The starting design was a nanobody modelled against a Tsi6 family immunity protein from Capnocytophaga. All structures and binding effects described here were computed, and none were measured.

Target sequence: MYIPLERNLTRKYFRELLARAIELTEKEIEATPSLLIYKSILNQLYDINKRVVEEGRTFSNEEAHQRYTIGTIAIRYFDGYEGFEYADILTDISYGISKYSNIPES

Starting nanobody: QVQLVESGGGLVQAGGSLRLSCAASGYTSSIKAMGWFRQAPGKEREGVAAMDSEGEIALYADSVKGRFTISRDKGKNTVYLQMDSLKPEDTATYYCAAFVVTRRSPPTLHWGQGTQVTVSS

Here is the predicted structure of the unmutated complex.
Amino acid sequence: MYIPLERNLTRKYFRELLARAIELTEKEIEATPSLLIYKSILNQLYDINKRVVEEGRTFSNEEAHQRYTIGTIAIRYFDGYEGFEYADILTDISYGISKYSNIPES
Amino acid sequence: QVQLVESGGGLVQAGGSLRLSCAASGYTSSIKAMGWFRQAPGKEREGVAAMDSEGEIALYADSVKGRFTISRDKGKNTVYLQMDSLKPEDTATYYCAAFVVTRRSPPTLHWGQGTQVTVSS
Repeated sequence: MYIPLERNLTRKYFRELLARAIELTEKEIEATPSLLIYKSILNQLYDINKRVVEEGRTFSNEEAHQRYTIGTIAIRYFDGYEGFEYADILTDISYGISKYSNIPES
Repeated sequence: QVQLVESGGGLVQAGGSLRLSCAASGYTSSIKAMGWFRQAPGKEREGVAAMDSEGEIALYADSVKGRFTISRDKGKNTVYLQMDSLKPEDTATYYCAAFVVTRRSPPTLHWGQGTQVTVSS
């Protein structure tokens, strides 16, 4: 069962949500290969994994929002679909980018 | 139901410009984004450009970035594709698409009928 990142604000849970978002986004691209929104989301998720998780790069909140638009995409493209876990996960990842290096592992 | 009508296609020499328009009508309140796809003979349909209904996020295929610009009229369900520095490789049928999201349904795409763009060398 999905829980919001703020209810388990740990690096481990952030990585779990990130992996889940990647899996879900890859599934959408398989279904509709030419759809730019999911390609953009996937490219951003890979970049987050590389920069934040693997390299440990620290982003201020402003820098994160300038570089990554997945939270805005979740709001603008998926608003209206009630209880859409995928959109909630994207919003959580966006929230966690600037916090990752300063929260506990578990 | 959503209806999409494209216009602005035609024949142009390489290096030239065209501007495509797409107007949405019918039940438009659930449109969250509009954009353009293209399909050349013998090729798969590919996304070209997309923009959300608020105009906040524009997305482009790498092959057109820097040459094509998507825009929209504020408060209207019309999107435009300004195509500059056209190449013969841009020759295709261009389709308008609307990304529709409702409270109870997964996102769906709705398609226009297409408009031909032919770029001669």

Numbering runs sequentially along each chain rather than by an antibody scheme, and residues belong to the binder unless marked as the target's. CDR2 lay along the target helix bearing T72, I73, R76 and Y77, while K32 and A33 of CDR1 met target Y77. CDR3 covered the following target loop, from F78 to E82, and the framework rested against target S34 and L35. Each variant was built on the best design so far, called the template.

M51->Q/E54->W/P106->Y was examined first, and it enhanced predicted binding. In CDR3, P106 had only grazed target Y81, whereas tyrosine reached target F84 and hydrogen-bonded to target E28. In CDR2, Q51 remained marginal and W54 still lay against target R76. The longer reach at 106 plausibly helped, although D52 also gained a backbone hydrogen bond with target Y77. This variant became the template.

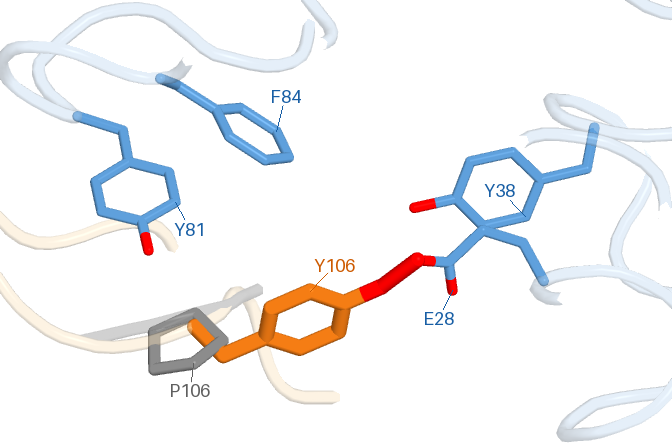
P106->Y near target E28, Y38, Y81 and F84, with the old side chain gray, the new one orange and target residues blue. Each close-up shows one of several predicted models, with close polar atoms joined by dashes; a bond that most other predictions lack is treated as absent in the text.

The K32->L/L59->F/R104->N/Y106->F variant was predicted to bind less tightly than the template. Both phenylalanines touched more of the target, and position 104 stayed peripheral. However, L32 gave up the lysine's salt bridge to target D79, and F106 lacked the hydrogen bond to target E28. The added nonpolar contact apparently did not repay these polar losses.

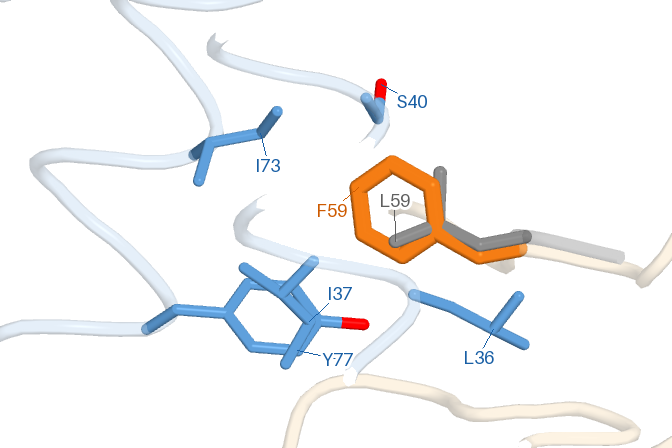
L59->F among target L36, I37, S40, I73 and Y77.

Note: K32->R/I57->L/Y106->R was expected to strengthen the complex. R32 kept the salt bridge to target D79 and added a hydrogen bond to its backbone, while R106 formed a salt bridge with target E28. L57, in CDR2, held the same helix contacts as isoleucine. Arginine offers both charge and hydrogen-bond donors, which probably suited these acidic sites. All three substitutions were carried forward.

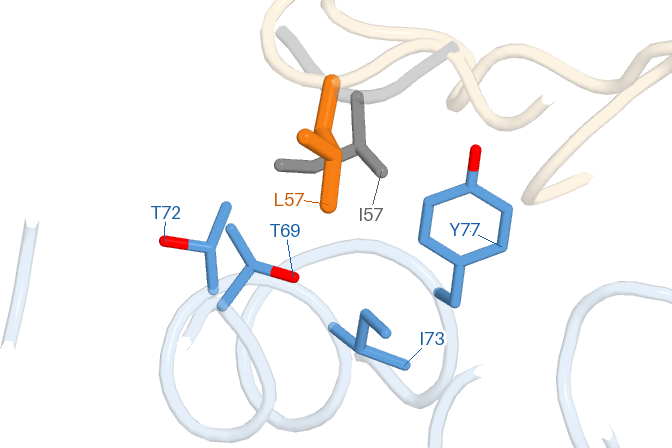
I57->L beside target T69, T72, I73 and Y77.

Here L57->N/F99->L/P107->E was examined, and it greatly diminished predicted binding. The variant could not be placed reliably, so its contacts were unknown. In the template, L57 had lain along the target helix, and F99 and P107 of CDR3 had both touched target F78. Introducing polarity and charge while removing a ring probably disrupted this largely nonpolar patch.

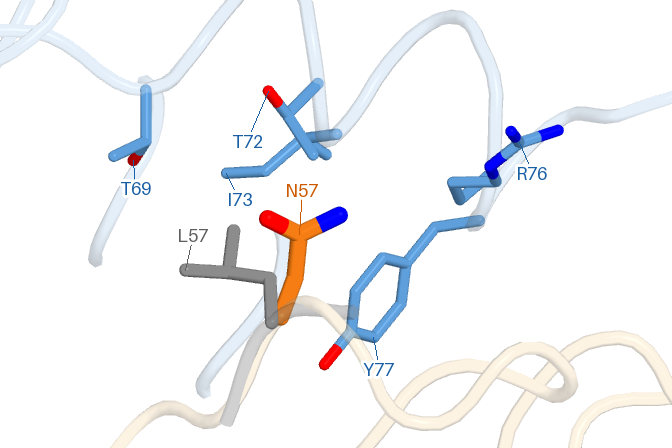
L57->N, overlaid on the template's pose, with target T69, T72, I73, R76 and Y77.

The modelled complex with the R32->M/F99->V/R106->F variant was far less tight than the template's. M32 lost the bonds to target D79, and F106 traded the salt bridge to target E28 for mostly aromatic contacts. V99 no longer held target I37, Y77 or F78, presumably being too short. Any of these losses could have contributed.

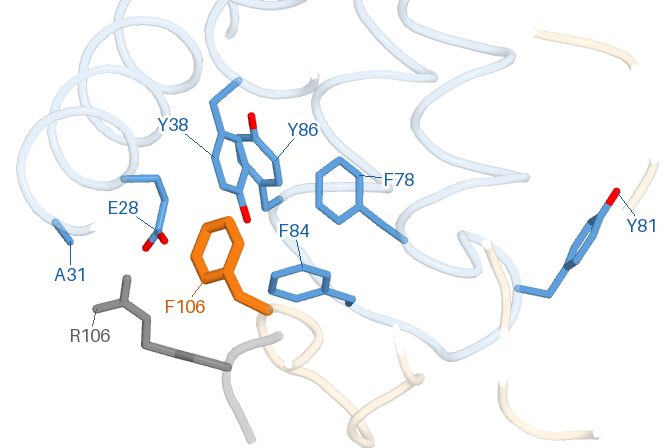
R106->F with target E28, Y38, F84, Y86 and their neighbours.

Note: E56->L/V101->S/R106->T/P107->L was expected to weaken the complex severely. L56 in CDR2 and T106 gave up salt bridges to target R76 and E28, respectively. In CDR3, the small polar S101 left target F78 and Y81, and L107 retained only the former. Charge pairing and coverage of the aromatic loop thus suffered together.

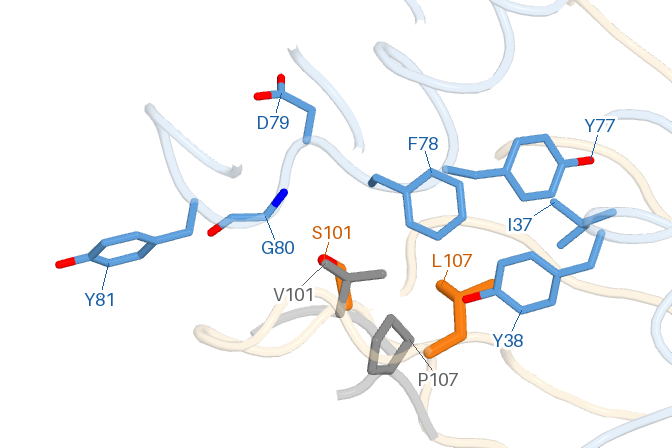
P107->L and V101->S near the target stretch from Y77 to Y81.

D52->Y/W54->E/P107->W was examined next, and predicted binding fell sharply. No dependable arrangement of the complex emerged. D52 of CDR2 had sat against target R76 and Y77, and P107 against target F78 and Y81, so large rings may not have fitted where these compact residues had been.

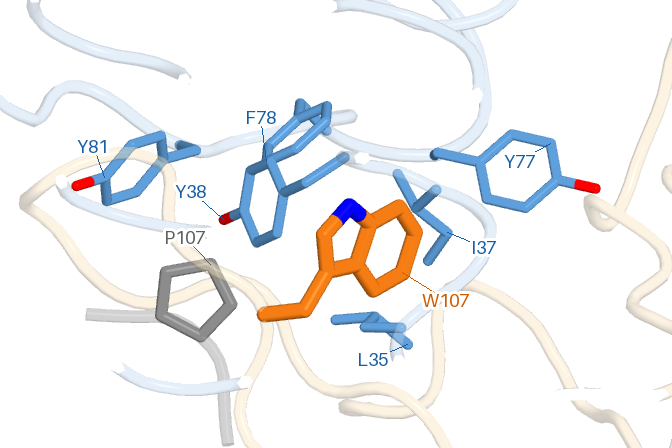
P107->W, superimposed on the template's pose, near target L35, I37, F78 and Y81.

The A33->G/L57->I/R103->Y variant was computed to bind less tightly than the template. Without its methyl group, position 33 only brushed target Y77. I57 stayed on the helix but lost the backbone hydrogen bond with that tyrosine. In CDR3, Y103 still touched target E82, though their backbones no longer paired. These small losses may have added up.

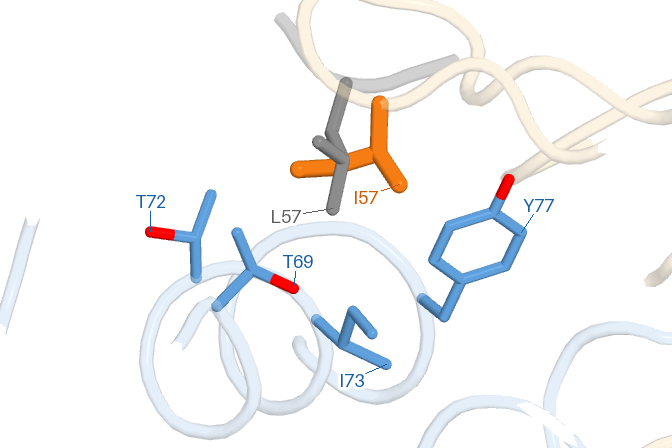
L57->I alongside target T69, T72, I73 and Y77.

Note: W54->E/L57->I/R106->P was expected to weaken the complex. Each substitution restored a starting residue. E54 lost contact with target D79, I57 again lacked the hydrogen bond with target Y77, and P106 could not pair with target E28. The result supported the earlier substitutions as a group without separating them.

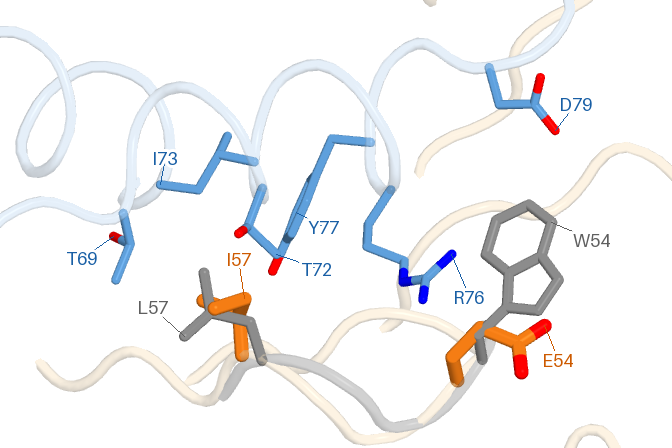
L57->I and W54->E with target T69, T72, I73, R76, Y77 and D79.

Here R32->G/A33->L/A50->G/F99->L was examined, and modelled binding was much reduced. G32 had no side chain to offer target D79, and G50 in CDR2 remained marginal. L33 reached target I37, but L99 withdrew from target Y77 and F78, and D52 lost its hydrogen bond with target Y77. Extra bulk at 33 evidently could not make up for these losses.

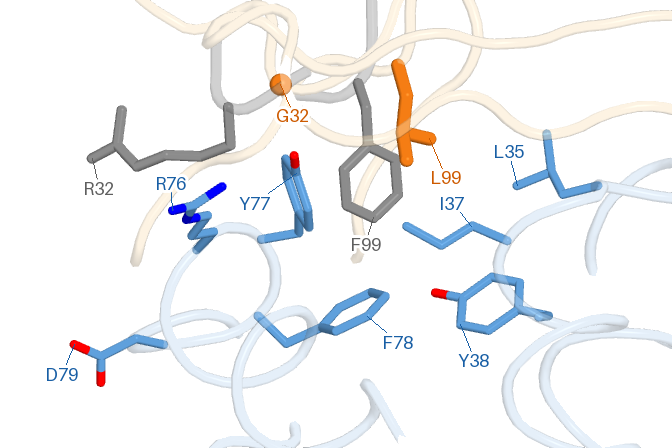
F99->L and R32->G near target I37, Y77, F78 and D79.

The complex with the A50->L/T102->D/R103->N variant was predicted to be looser than the template's. L50 gained contact with target I37 and Y77, but L57 lost target T72 and Y77, suggesting crowding. In CDR3, D102 stayed at the fringe, and the backbone hydrogen bond at 103 moved from target E82 to target G80. A more negative CDR3 may also have suited this acidic loop poorly.

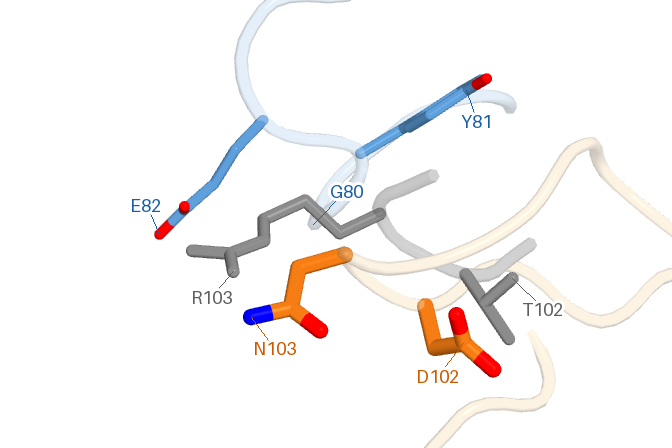
R103->N and T102->D beside target G80, Y81 and E82.

Note: L57->S/L59->Y/T102->V was expected to weaken the complex greatly. Its binding geometry was too uncertain to read. The two CDR2 leucines had covered target helical surfaces including I73, L36 and I37, whereas T102 had hardly participated. Serine may have been too small and polar for its site, and tyrosine too large.

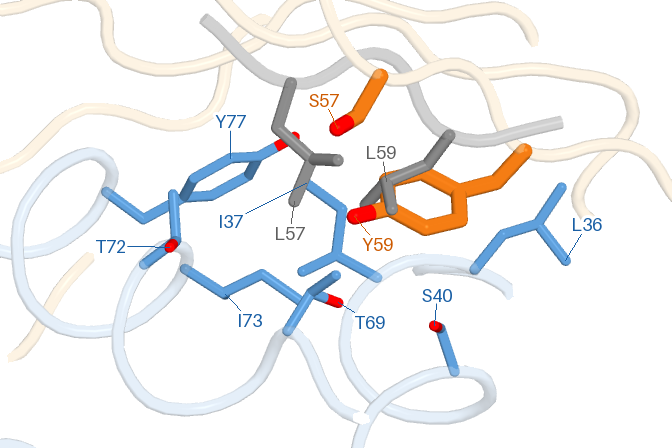
L59->Y and L57->S, placed on the template's pose, with target L36, I37, S40, I73 and Y77.

When D52->N/T102->A/L109->Y was examined, predicted binding dropped steeply. N52 lost contact with target R76 and the hydrogen bond with target Y77, and neighbouring W54 and E56 also shed contacts. A102 remained peripheral, and Y109 of CDR3 still met target L35. This suggested that D52 helped seat CDR2, although it was not changed alone.

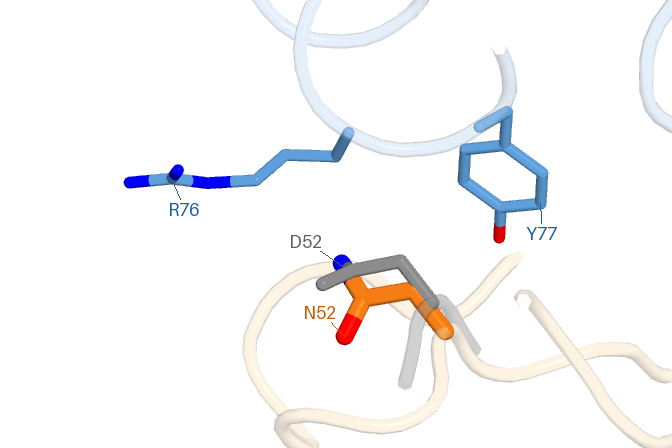
D52->N next to target R76 and Y77.

The A33->W/R103->S/R106->Y variant was modelled as binding far less tightly than the template. W33 spread onto target L35 and I37, but W54 and E56 lost contacts, as though the bulky ring had displaced CDR2. The backbone of S103 paired with target G80 instead of E82, and Y106 replaced the salt bridge to target E28 with a hydrogen bond.

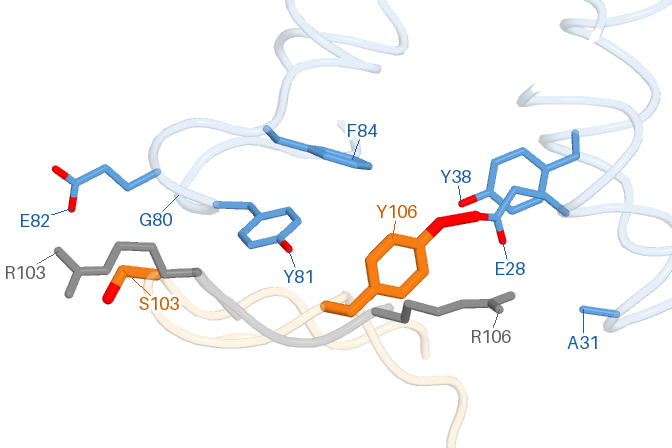
R103->S and R106->Y near target E28, G80, Y81, E82 and F84.

Note: F99->K/R103->H/P107->Y was expected to weaken the complex drastically. No trustworthy placement was obtained. Lysine put a charge where F99 had met target I37, Y77 and F78, and burying it would probably have been costly. Tyrosine at 107 and the loss of arginine at 103 may have compounded this.

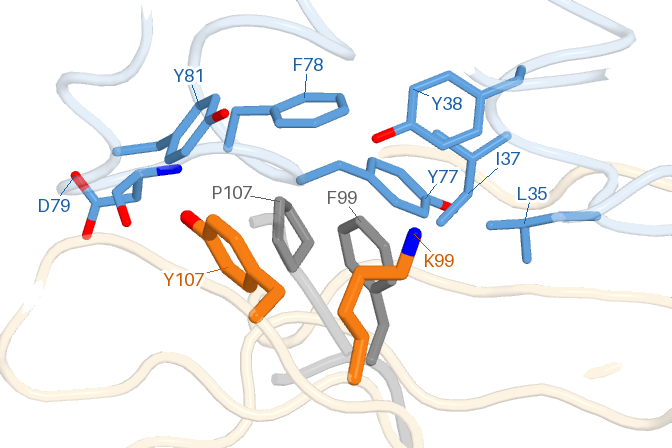
F99->K and P107->Y, overlaid on the template's pose, with target I37, Y77, F78 and Y81.

Here S29->D/Q51->V/W54->D/E56->I was examined, and it enhanced predicted binding. The salt bridge to target R76 passed from E56 to D54, while I56 lay against the same arginine. This may have served both its charged tip and its aliphatic stem. D29 in CDR1 made no lasting contact and V51 only skimmed target Y77, so contacts did not explain any contribution from them. This variant became the template.

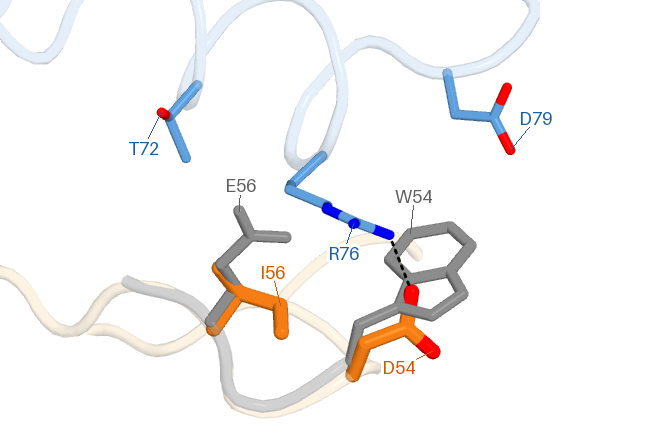
E56->I and W54->D with target T72, R76 and D79.

The predicted complex with the D29->S/I56->D/L57->I/R104->Y variant was far less tight than the template's. D56 formed a salt bridge with target R76 while D54 lost its own, so the nearby acids may have competed. S29 stayed clear of the target, I57 remained on the helix and Y104 gained target E82. The contacts did not fully explain so large a drop.

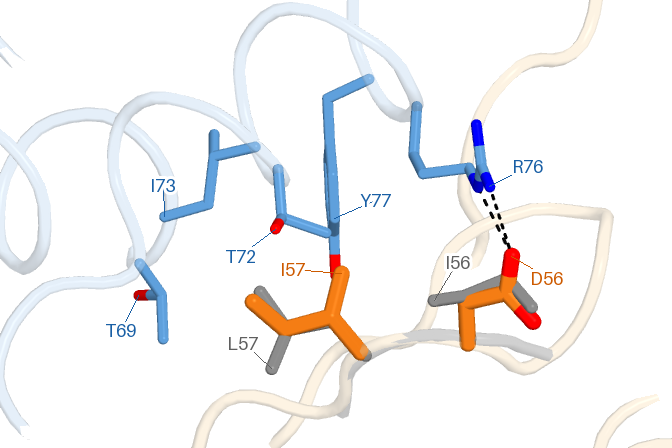
L57->I and I56->D beside target T69, T72, I73, R76 and Y77.

The best design overall was the template produced by S29->D/Q51->V/W54->D/E56->I. Relative to the start it carried S29->D/K32->R/M51->V/E54->D/E56->I/I57->L/P106->R, and it was predicted to bind far better, with a confidently modelled interface.

Final nanobody: QVQLVESGGGLVQAGGSLRLSCAASGYTDSIRAMGWFRQAPGKEREGVAAVDSDGILALYADSVKGRFTISRDKGKNTVYLQMDSLKPEDTATYYCAAFVVTRRSRPTLHWGQGTQVTVSS

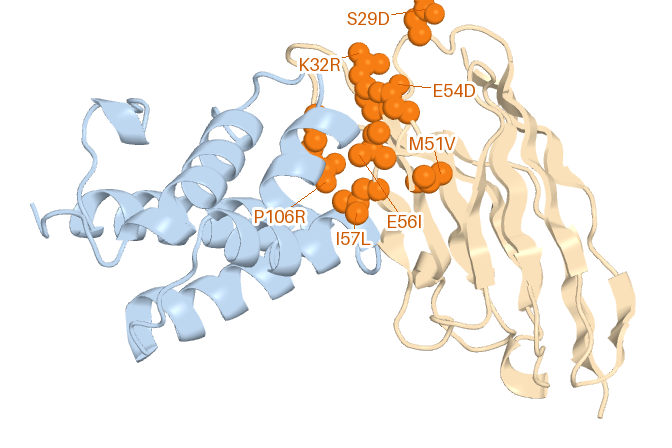
The final complex, with the target pale blue, the binder pale orange and side chains that differ from the start as orange spheres.

The predictions favored a closely fitted nonpolar centre over target I37, I73, Y77, F78 and Y81, supplied by A33, L57, L59, F99, V101 and P107. Around it they favored complementary charges: R32, R103 and R106 facing target D79, E82 and E28, respectively, and D54 facing target R76, supported by D52 and a nonpolar I56. Because substitutions always came in groups, each individual preference remained an inference.

Every variant that replaced F99, P107 or D52 was predicted to bind much more weakly. The predictions also disfavored variants with anything but alanine at 33, polar residues at 57, aromatic rings at 59, or uncharged replacements for the interface arginines. They favored keeping the ring at 99 and the compact residues around it, and pairing the target's surrounding charges, over adding bulk simply to touch more surface.